Designing a nanobody against subtilisin inhibitor 1

The target is subtilisin inhibitor 1 from Pentapetalae, possibly a single domain of it: MAENQETKLSQQHPPESNPSLLPSAKTTWPELVGLTAEEAERKIKEDFPRAEIQVILPDCFVTMDFKQDRVRLYVDGFGKVARIPRIG

The starting nanobody, numbered sequentially along its chain, is: QVQLQESGGGLVQAGSSLRLACAATGSTSSIYSMGWYRQAPGKQRGMVAIITSDGSTIYADSVKGRFTISRDNAKNTVYLQMNSLKPEDTATYYCHAGTDDPVGDLMRWKTYWGQGTQVTVSS

In silico complex, binder last:
């Protein structure tokens, strides 16, 4: 009675993520509060070039998920960053 | 809906202190952050200090060491203690609140402003 199934050890494995493409150790940008979204985006991209910036205007809806490459910029009615930007 | 009412402004001499208060009413359980901005004539409104629901604080460089933001959660009120006031601190000070309002599986971001309170610091 054979319980063993053929196991293929030569699995095609997706390439590991390049560590240089991961976000830096920095995960929050408190110093950007009060800047315009454009200024804040430029500064975040200096620290995290692959960041996907999502600008959140007043009265807009956001999902309650988490993404490692996303930084949301919540702005007030003057277009100024109104809460600490963070990965998520 | 959130309504914000500022108080505590006035005319003082340089070197004096003032304490501003901002009381929030309405749907206050959704408040994520409250803070103070200021605007002098001919200038853009700028952040002075913000306190978030977890107690984290942020200050503009020009006020660090002189101003302190604090929160009384029982009264839904934030305070700005302004010490060592300078003529450069003269401005209208506006209370600001940001809210996270859950709607189904989503969150709605909203912001609110008070009407402002005048602070004038004479030399």
């Amino acid at each position: 009675m054979a319980e063993n199934q053929e196991t293929k050890l030569s699995q095609q494995h997706p390439p590991e993520s390049n560590p240089s493409l991961l976000p830096s150790a920095k995960t929050t940008w408190p110093e950007l509060v009060g800047l315009t979204a454009e200024e804040a985006e430029r500064k975040i991209k200096e620290d995290f070039p692959r960041a996907e910036i999502q600008v959140i205007l007043p009265d807009c809806f956001v999902t309650m998920d988490f993404k490692q490459d996303r930084v949301r910029l919540y702005v007030d009615g003057f277009g100024k960053v109104a809460r600490i930007p963070r990965i998520g | 809906q959130v309504q914000l009412q500022e108080s505590g402004g006035g005319l003082v001499q340089a070197g004096s202190s003032l304490r501003l208060a901002c009381a929030a009413t309405g749907s206050t359980s959704s408040i994520y952050s409250m803070g103070w901005y200021r605007q002098a004539p001919g200038k853009q409104r700028g952040m002075v200090a913000i306190i978030t629901s977890d107690g984290s604080t942020i200050y503009a460089d020009s006020v660090k060491g002189r101003f302190t933001i604090s929160r009384d959660n029982a009264k839904n009120t934030v305070y700005l203690q302004m010490n060592s006031l300078k003529p450069e601190d003269t401005a209208t000070y506006y209370c600001h609140a940001g809210t996270d309002d859950p709607v189904g599986d989503l969150m709605r971001w909203k912001t609110y402003w008070g009407q402002g309170t005048q602070v004038t610091v004479s030399s």

All structures and binding outcomes here are computed predictions, not measurements.

Problem: In round 1, does the binder's CDR3 change Trp109Val damage the interface relative to the parent, the best design so far?

Solution: No, binding is predicted to hold, and the parent stays. Valine gives up tryptophan's contacts with target Ile56, Val75, Ala82 and Arg83, but keeps Tyr74 and rests against Cys60 and Val62. Its backbone still hydrogen-bonds to that of target Asp59 and Cys60, which may be why a smaller hydrophobic residue suffices here.

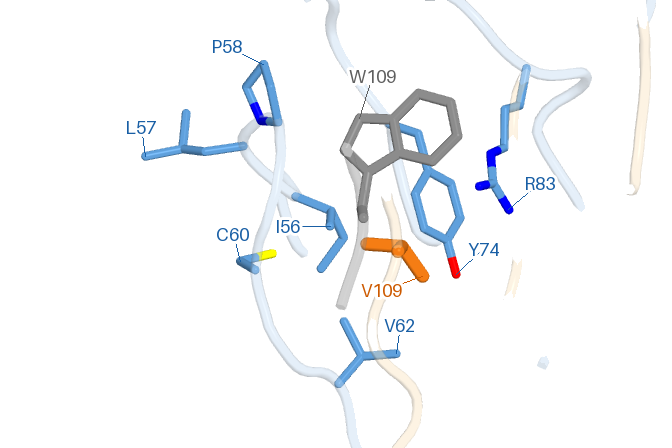
Trp109Val near target Ile56, Cys60, Val62 and Tyr74, with the old side chain gray, the new one orange and target residues blue. In every panel, a dashed line is a polar contact in that particular model; a bond that most other predictions lack is treated as absent in the text.

Problem: Does round 2, with Asp105Tyr and Lys110Arg in CDR3, gain or lose affinity?

Solution: It gains predicted affinity and becomes the parent. Lysine only brushed the target's Asp59, whereas arginine forms a salt bridge with it. Position 105 grazes target Met64 before and after. The new charge pair is a plausible contributor, but the changes came together, so neither can claim the credit.

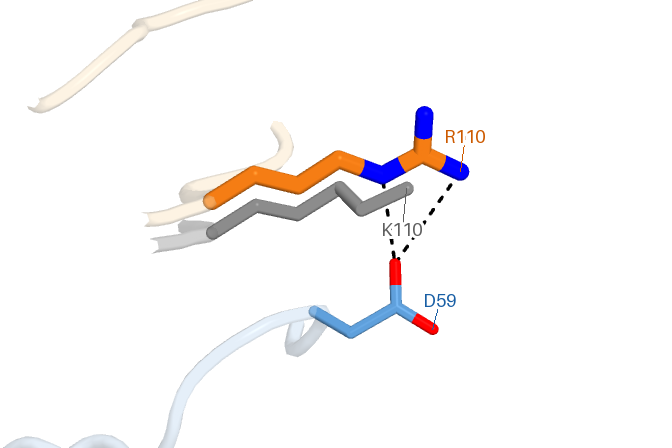
Lys110Arg beside target Asp59.

Problem: Is round 3, with Arg108Leu and Trp109Lys in CDR3, a stronger or weaker binder than the parent?

Solution: It is predicted to be much weaker and is dropped. Leucine keeps contact with target Phe61 but loses arginine's salt bridge to Asp59. Lysine retains the backbone bonds at 109, yet puts a positive charge in a largely hydrophobic site, close to the target's positive Arg83. Either could be costly.

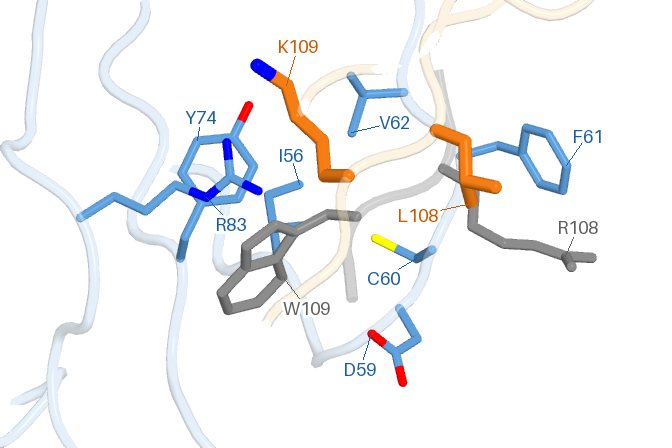
Arg108Leu and Trp109Lys with target Asp59, Phe61, Tyr74 and Arg83.

Problem: If round 4's variant, with Asp100Glu and Thr111Phe in CDR3, were built, would it beat the parent?

Solution: Probably not; it is predicted to fall far short and is set aside. Glutamate preserves the salt bridge to target Arg83. Threonine skimmed target Pro58, while phenylalanine lies against Asp76 and Ala82. A bulky ring beside an acid may fit poorly, but the contacts do not clearly explain so large a loss.

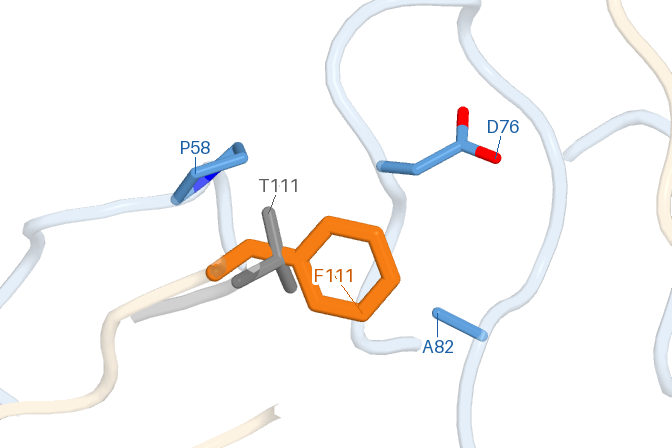
Thr111Phe among target Pro58, Asp76 and Ala82.

Problem: Does round 5, with Arg110Ile in CDR3, outperform the parent?

Solution: No, its predicted binding is far poorer, so arginine stays. The salt bridge to target Asp59 gives way to a glancing contact, and binder Gln44 loses its hydrogen bond to target Lys80. As a lone change, this suggests that a hydrophobic side chain cannot replace a positive charge facing Asp59.

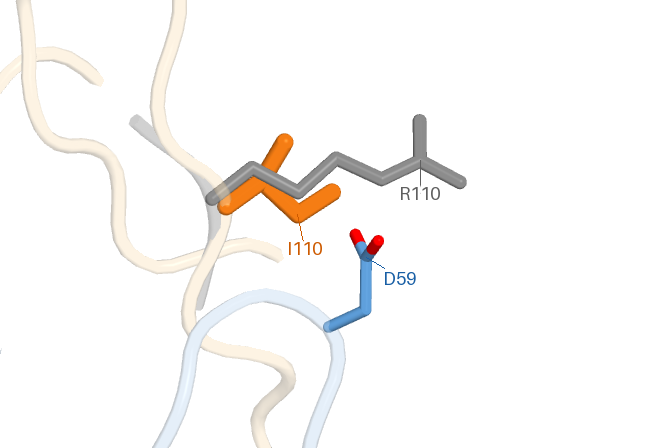
Arg110Ile beside target Asp59.

Problem: What happens to binding in round 6, when CDR3 carries Leu106Ser and Thr111Asp?

Solution: Predicted binding deteriorates, and the parent stands. Leucine touched target Phe61 and Thr63, while the smaller, polar serine reaches only Phe61. Aspartate gains a hydrogen bond to the backbone of target Gly77 but sits near the negative Asp76. Reduced packing and charge repulsion are both possible causes.

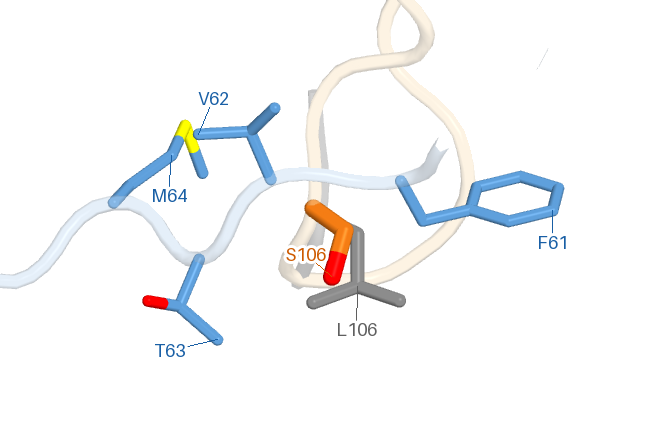
Leu106Ser near target Phe61, Val62, Thr63 and Met64.

Problem: Do round 7's CDR3 changes, Tyr105Val and Arg110His, damage the interface?

Solution: Yes, binding is predicted to suffer badly, and neither is kept. Position 105 still only grazes target Met64. Histidine, usually uncharged, offers target Asp59 a hydrogen bond in place of a salt bridge. Round 5 makes the lost charge the likelier cause, though it is not isolated here.

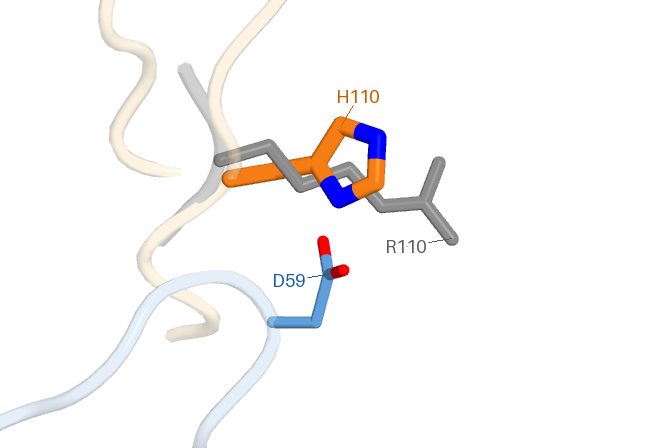
Arg110His beside target Asp59.

Problem: Does affinity rise or fall in round 8, with Val103Asp and Leu106Thr in CDR3?

Solution: Predicted affinity falls sharply, so the parent remains. Both positions still touch target Phe61, and 106 trades Thr63 for Val62. Two hydrophobic side chains against that aromatic ring have become more polar, one of them charged, and the cost of shedding their water may explain the result.

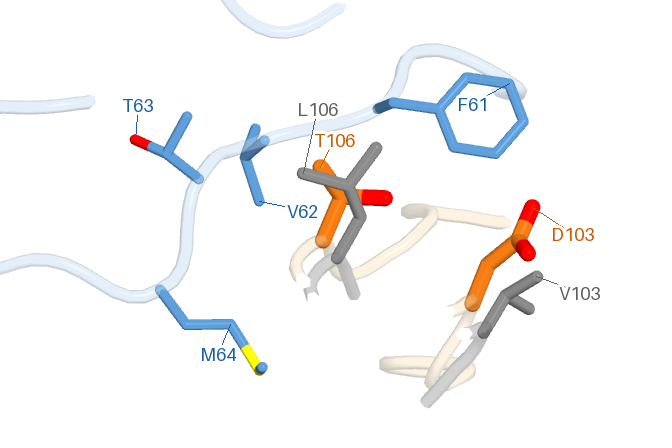
Val103Asp and Leu106Thr around target Phe61, Val62 and Thr63.

Problem: Does Leu106Phe in CDR3 make round 9 a stronger or weaker binder?

Solution: Neither; it is predicted to be on par, and leucine stays. Phenylalanine keeps the contacts with target Phe61 and Thr63 and adds Val62. The site appears to accept either large hydrophobic residue without rewarding extra size.

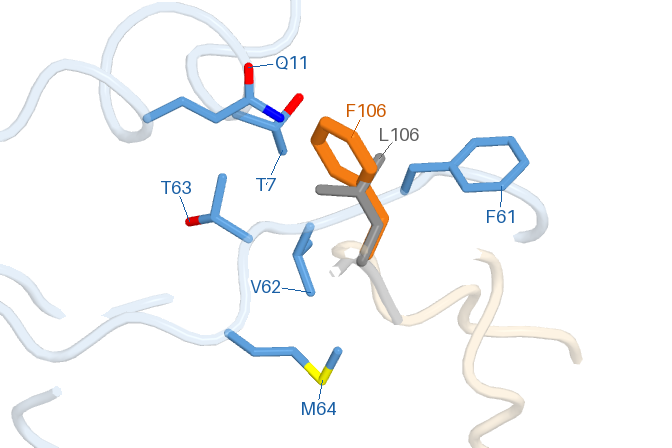
Leu106Phe near target Phe61, Val62 and Thr63, with the old binder overlaid on the new pose.

Problem: Would round 10, with Tyr32Asp in CDR1 and Arg108Tyr in CDR3, beat the parent if built?

Solution: Probably not; it is expected to bind far less well and is discarded. Tyr32 lay against target Arg83, which the short aspartate hardly reaches despite its opposite charge. Tyr108 touches target Cys60 and Phe61 and replaces the salt bridge to Asp59 with a hydrogen bond. Either loss could be responsible.

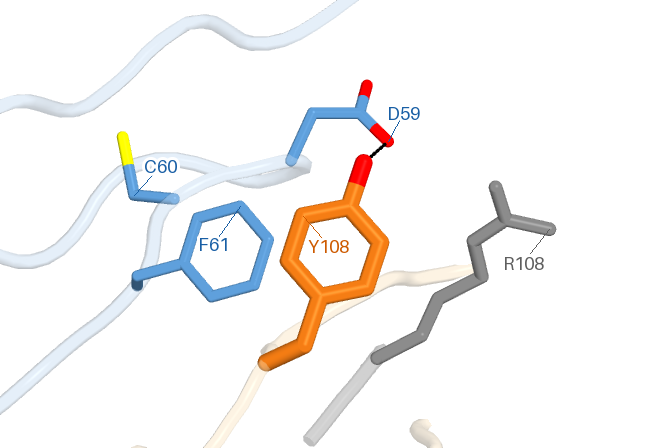
Arg108Tyr with target Asp59, Cys60 and Phe61.

Problem: Does round 11, with Ser33Thr in CDR1 and Met107Leu in CDR3, outperform the parent?

Solution: Yes, it is predicted to bind better and becomes the parent. Serine had no steady contact, while threonine brushes target Ala82 and Arg83. Leucine keeps methionine's backbone bond to target Val62 and its contact with Met64. These small differences do not readily explain the gain. Binder Arg108 even loses its salt bridge to target Asp59, so that bridge seems dispensable.

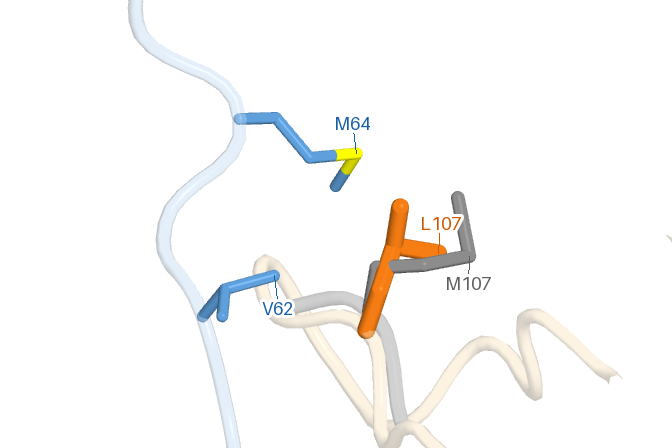
Met107Leu beside target Val62 and Met64.

Problem: How does binding respond in round 12 to Ile50Phe in CDR2 and Trp109Val in CDR3?

Solution: Predicted binding deteriorates greatly, and both are dropped. Position 50 moves from target Val33 to Ala82 and Arg83, which position 109 no longer reaches. Binder Arg110 loses its salt bridge to target Asp59, although Arg108 regains one. Valine was tolerated in round 1, so suspicion falls on phenylalanine or the combination, but that earlier parent was different.

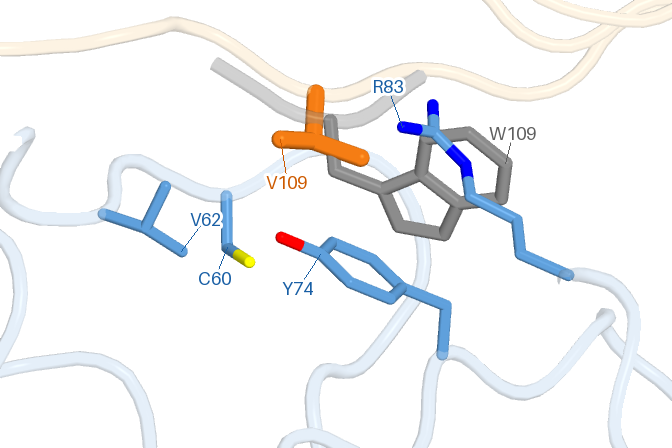
Trp109Val near target Cys60, Val62, Tyr74 and Arg83, with the old binder overlaid on the new pose.

Problem: Is the interface harmed in round 13 by Leu107Phe and Trp109Ile in CDR3?

Solution: Yes, predicted binding suffers, and the parent is kept. Phenylalanine makes the same contacts as leucine. Isoleucine holds the backbone bonds and touches target Ile56, Cys60, Val62 and Tyr74, but loses Val75, Ala82 and Arg83. Valine gave those up without penalty in round 1, so the contacts leave the cause unclear.

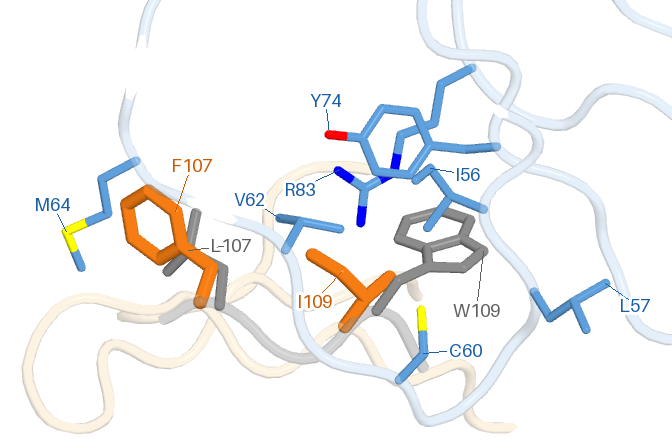
Leu107Phe and Trp109Ile with target Ile56, Val62, Met64 and Tyr74.

Problem: Does round 14, with Tyr105Glu in CDR3, gain or lose affinity?

Solution: Neither, according to the prediction, and tyrosine stays. Both side chains only skim target Met64. That an acid can replace an aromatic ring suggests this position contributes little to the interface.

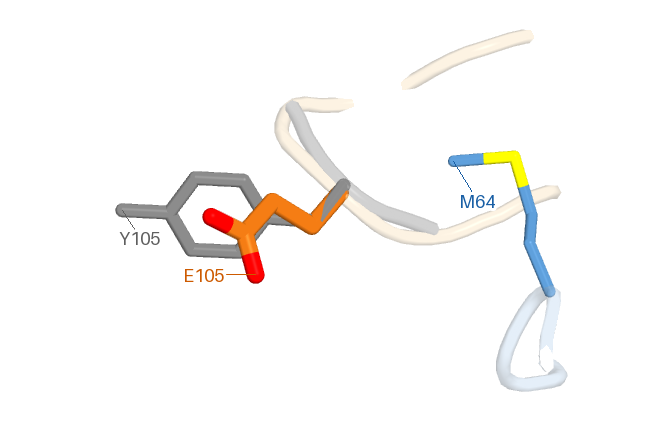
Tyr105Glu near target Met64.

Problem: Is round 15, with Thr52Glu in CDR2, stronger or weaker than the parent?

Solution: It is predicted to be stronger and becomes the parent. Threonine had no lasting contact. Glutamate lies against target Ile84, hydrogen-bonds to its backbone and forms a salt bridge with Arg86. Binder Asp54 now pairs with that arginine too. An acid here appears to engage a positive patch that was going unused.

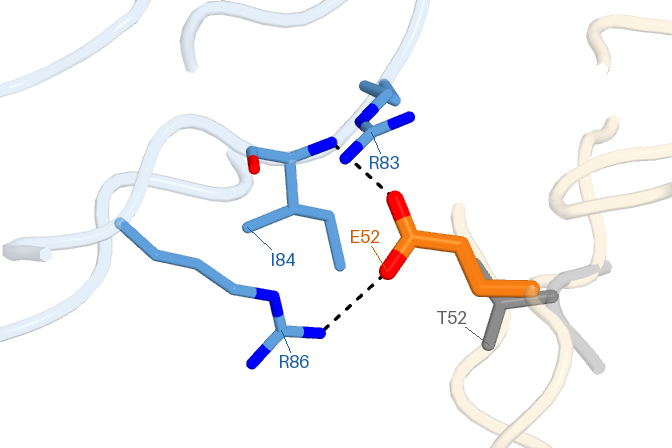
Thr52Glu with target Arg83, Ile84 and Arg86.

Problem: If built, would round 16, with Tyr105Glu and Arg110Lys in CDR3, beat the parent?

Solution: Probably not; they are predicted to be even, and the parent stays. Position 105 again grazes target Met64, and this time lysine holds the salt bridge to target Asp59. Either positive residue seems adequate when that bridge forms, which cautions against crediting round 2 to arginine alone.

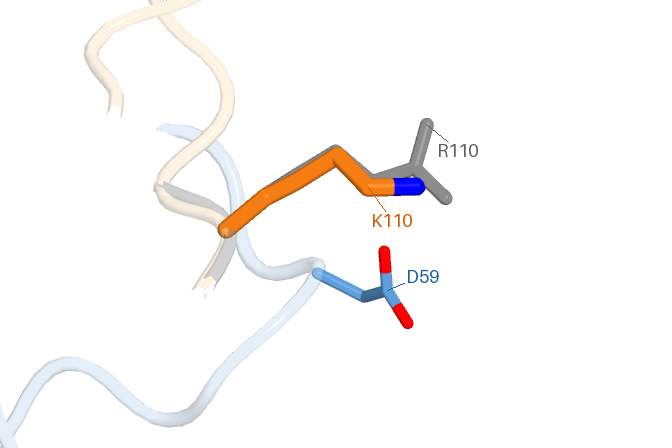
Arg110Lys beside target Asp59.

Problem: Does round 17, with Glu52Asp in CDR2, outperform the parent?

Solution: No, they are predicted to perform alike, and glutamate is retained. The shorter aspartate loses the salt bridge to target Arg86 but keeps both the contact with Ile84 and the bond to its backbone. Those interactions, perhaps with the nearby negative charge, may matter more than a direct bridge from 52.

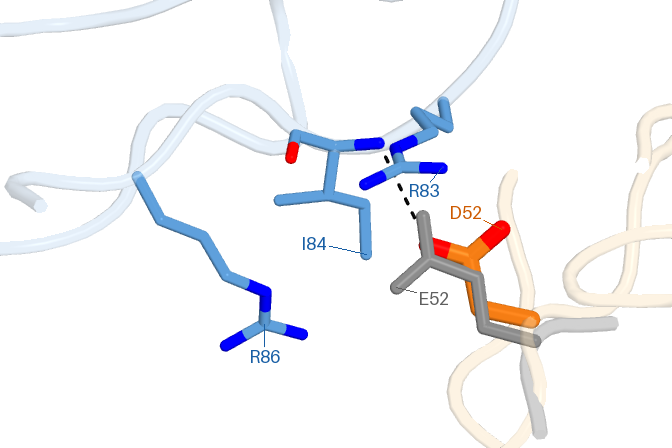
Glu52Asp with target Arg83, Ile84 and Arg86.

The best design is that of round 15, carrying Ser33Thr, Thr52Glu, Asp105Tyr, Met107Leu and Lys110Arg. It is predicted to bind far better than the start, with a confidently modelled interface: QVQLQESGGGLVQAGSSLRLACAATGSTSSIYTMGWYRQAPGKQRGMVAIIESDGSTIYADSVKGRFTISRDNAKNTVYLQMNSLKPEDTATYYCHAGTDDPVGYLLRWRTYWGQGTQVTVSS

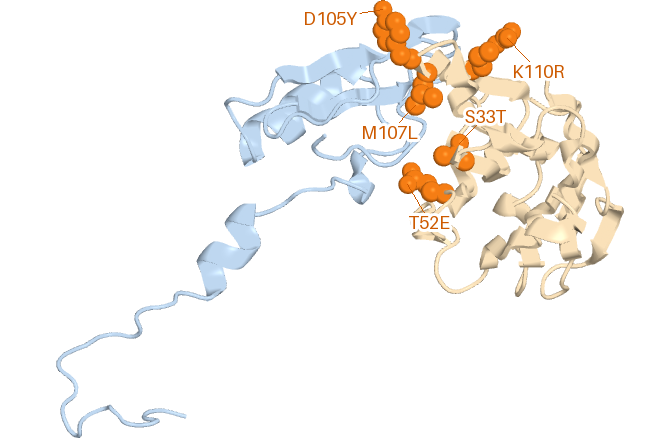
The final complex, with the target pale blue, the binder pale orange and side chains that differ from the start as orange spheres.

The predictions favor a CDR3 whose backbone pairs with target Asp59, Cys60 and Val62 through binder positions 107 and 109. They favor hydrophobic side chains there and at 103 and 106, covering target Phe61, Met64 and Tyr74, with tryptophan the safest choice at 109. Position 110 needs arginine or lysine facing target Asp59, and 52 benefits from an acid beside target Ile84 and Arg86. The best design also keeps Tyr32 and Asp100 against target Arg83 and Arg108 against Asp59 and Phe61, while 105 is permissive.

The clearest thing to avoid is losing the positive charge at 110. On the weaker evidence of paired changes, the predictions also disfavor polar residues against target Phe61, like charges beside target Arg83 or Asp76, and bulky rings at binder positions 50 and 111.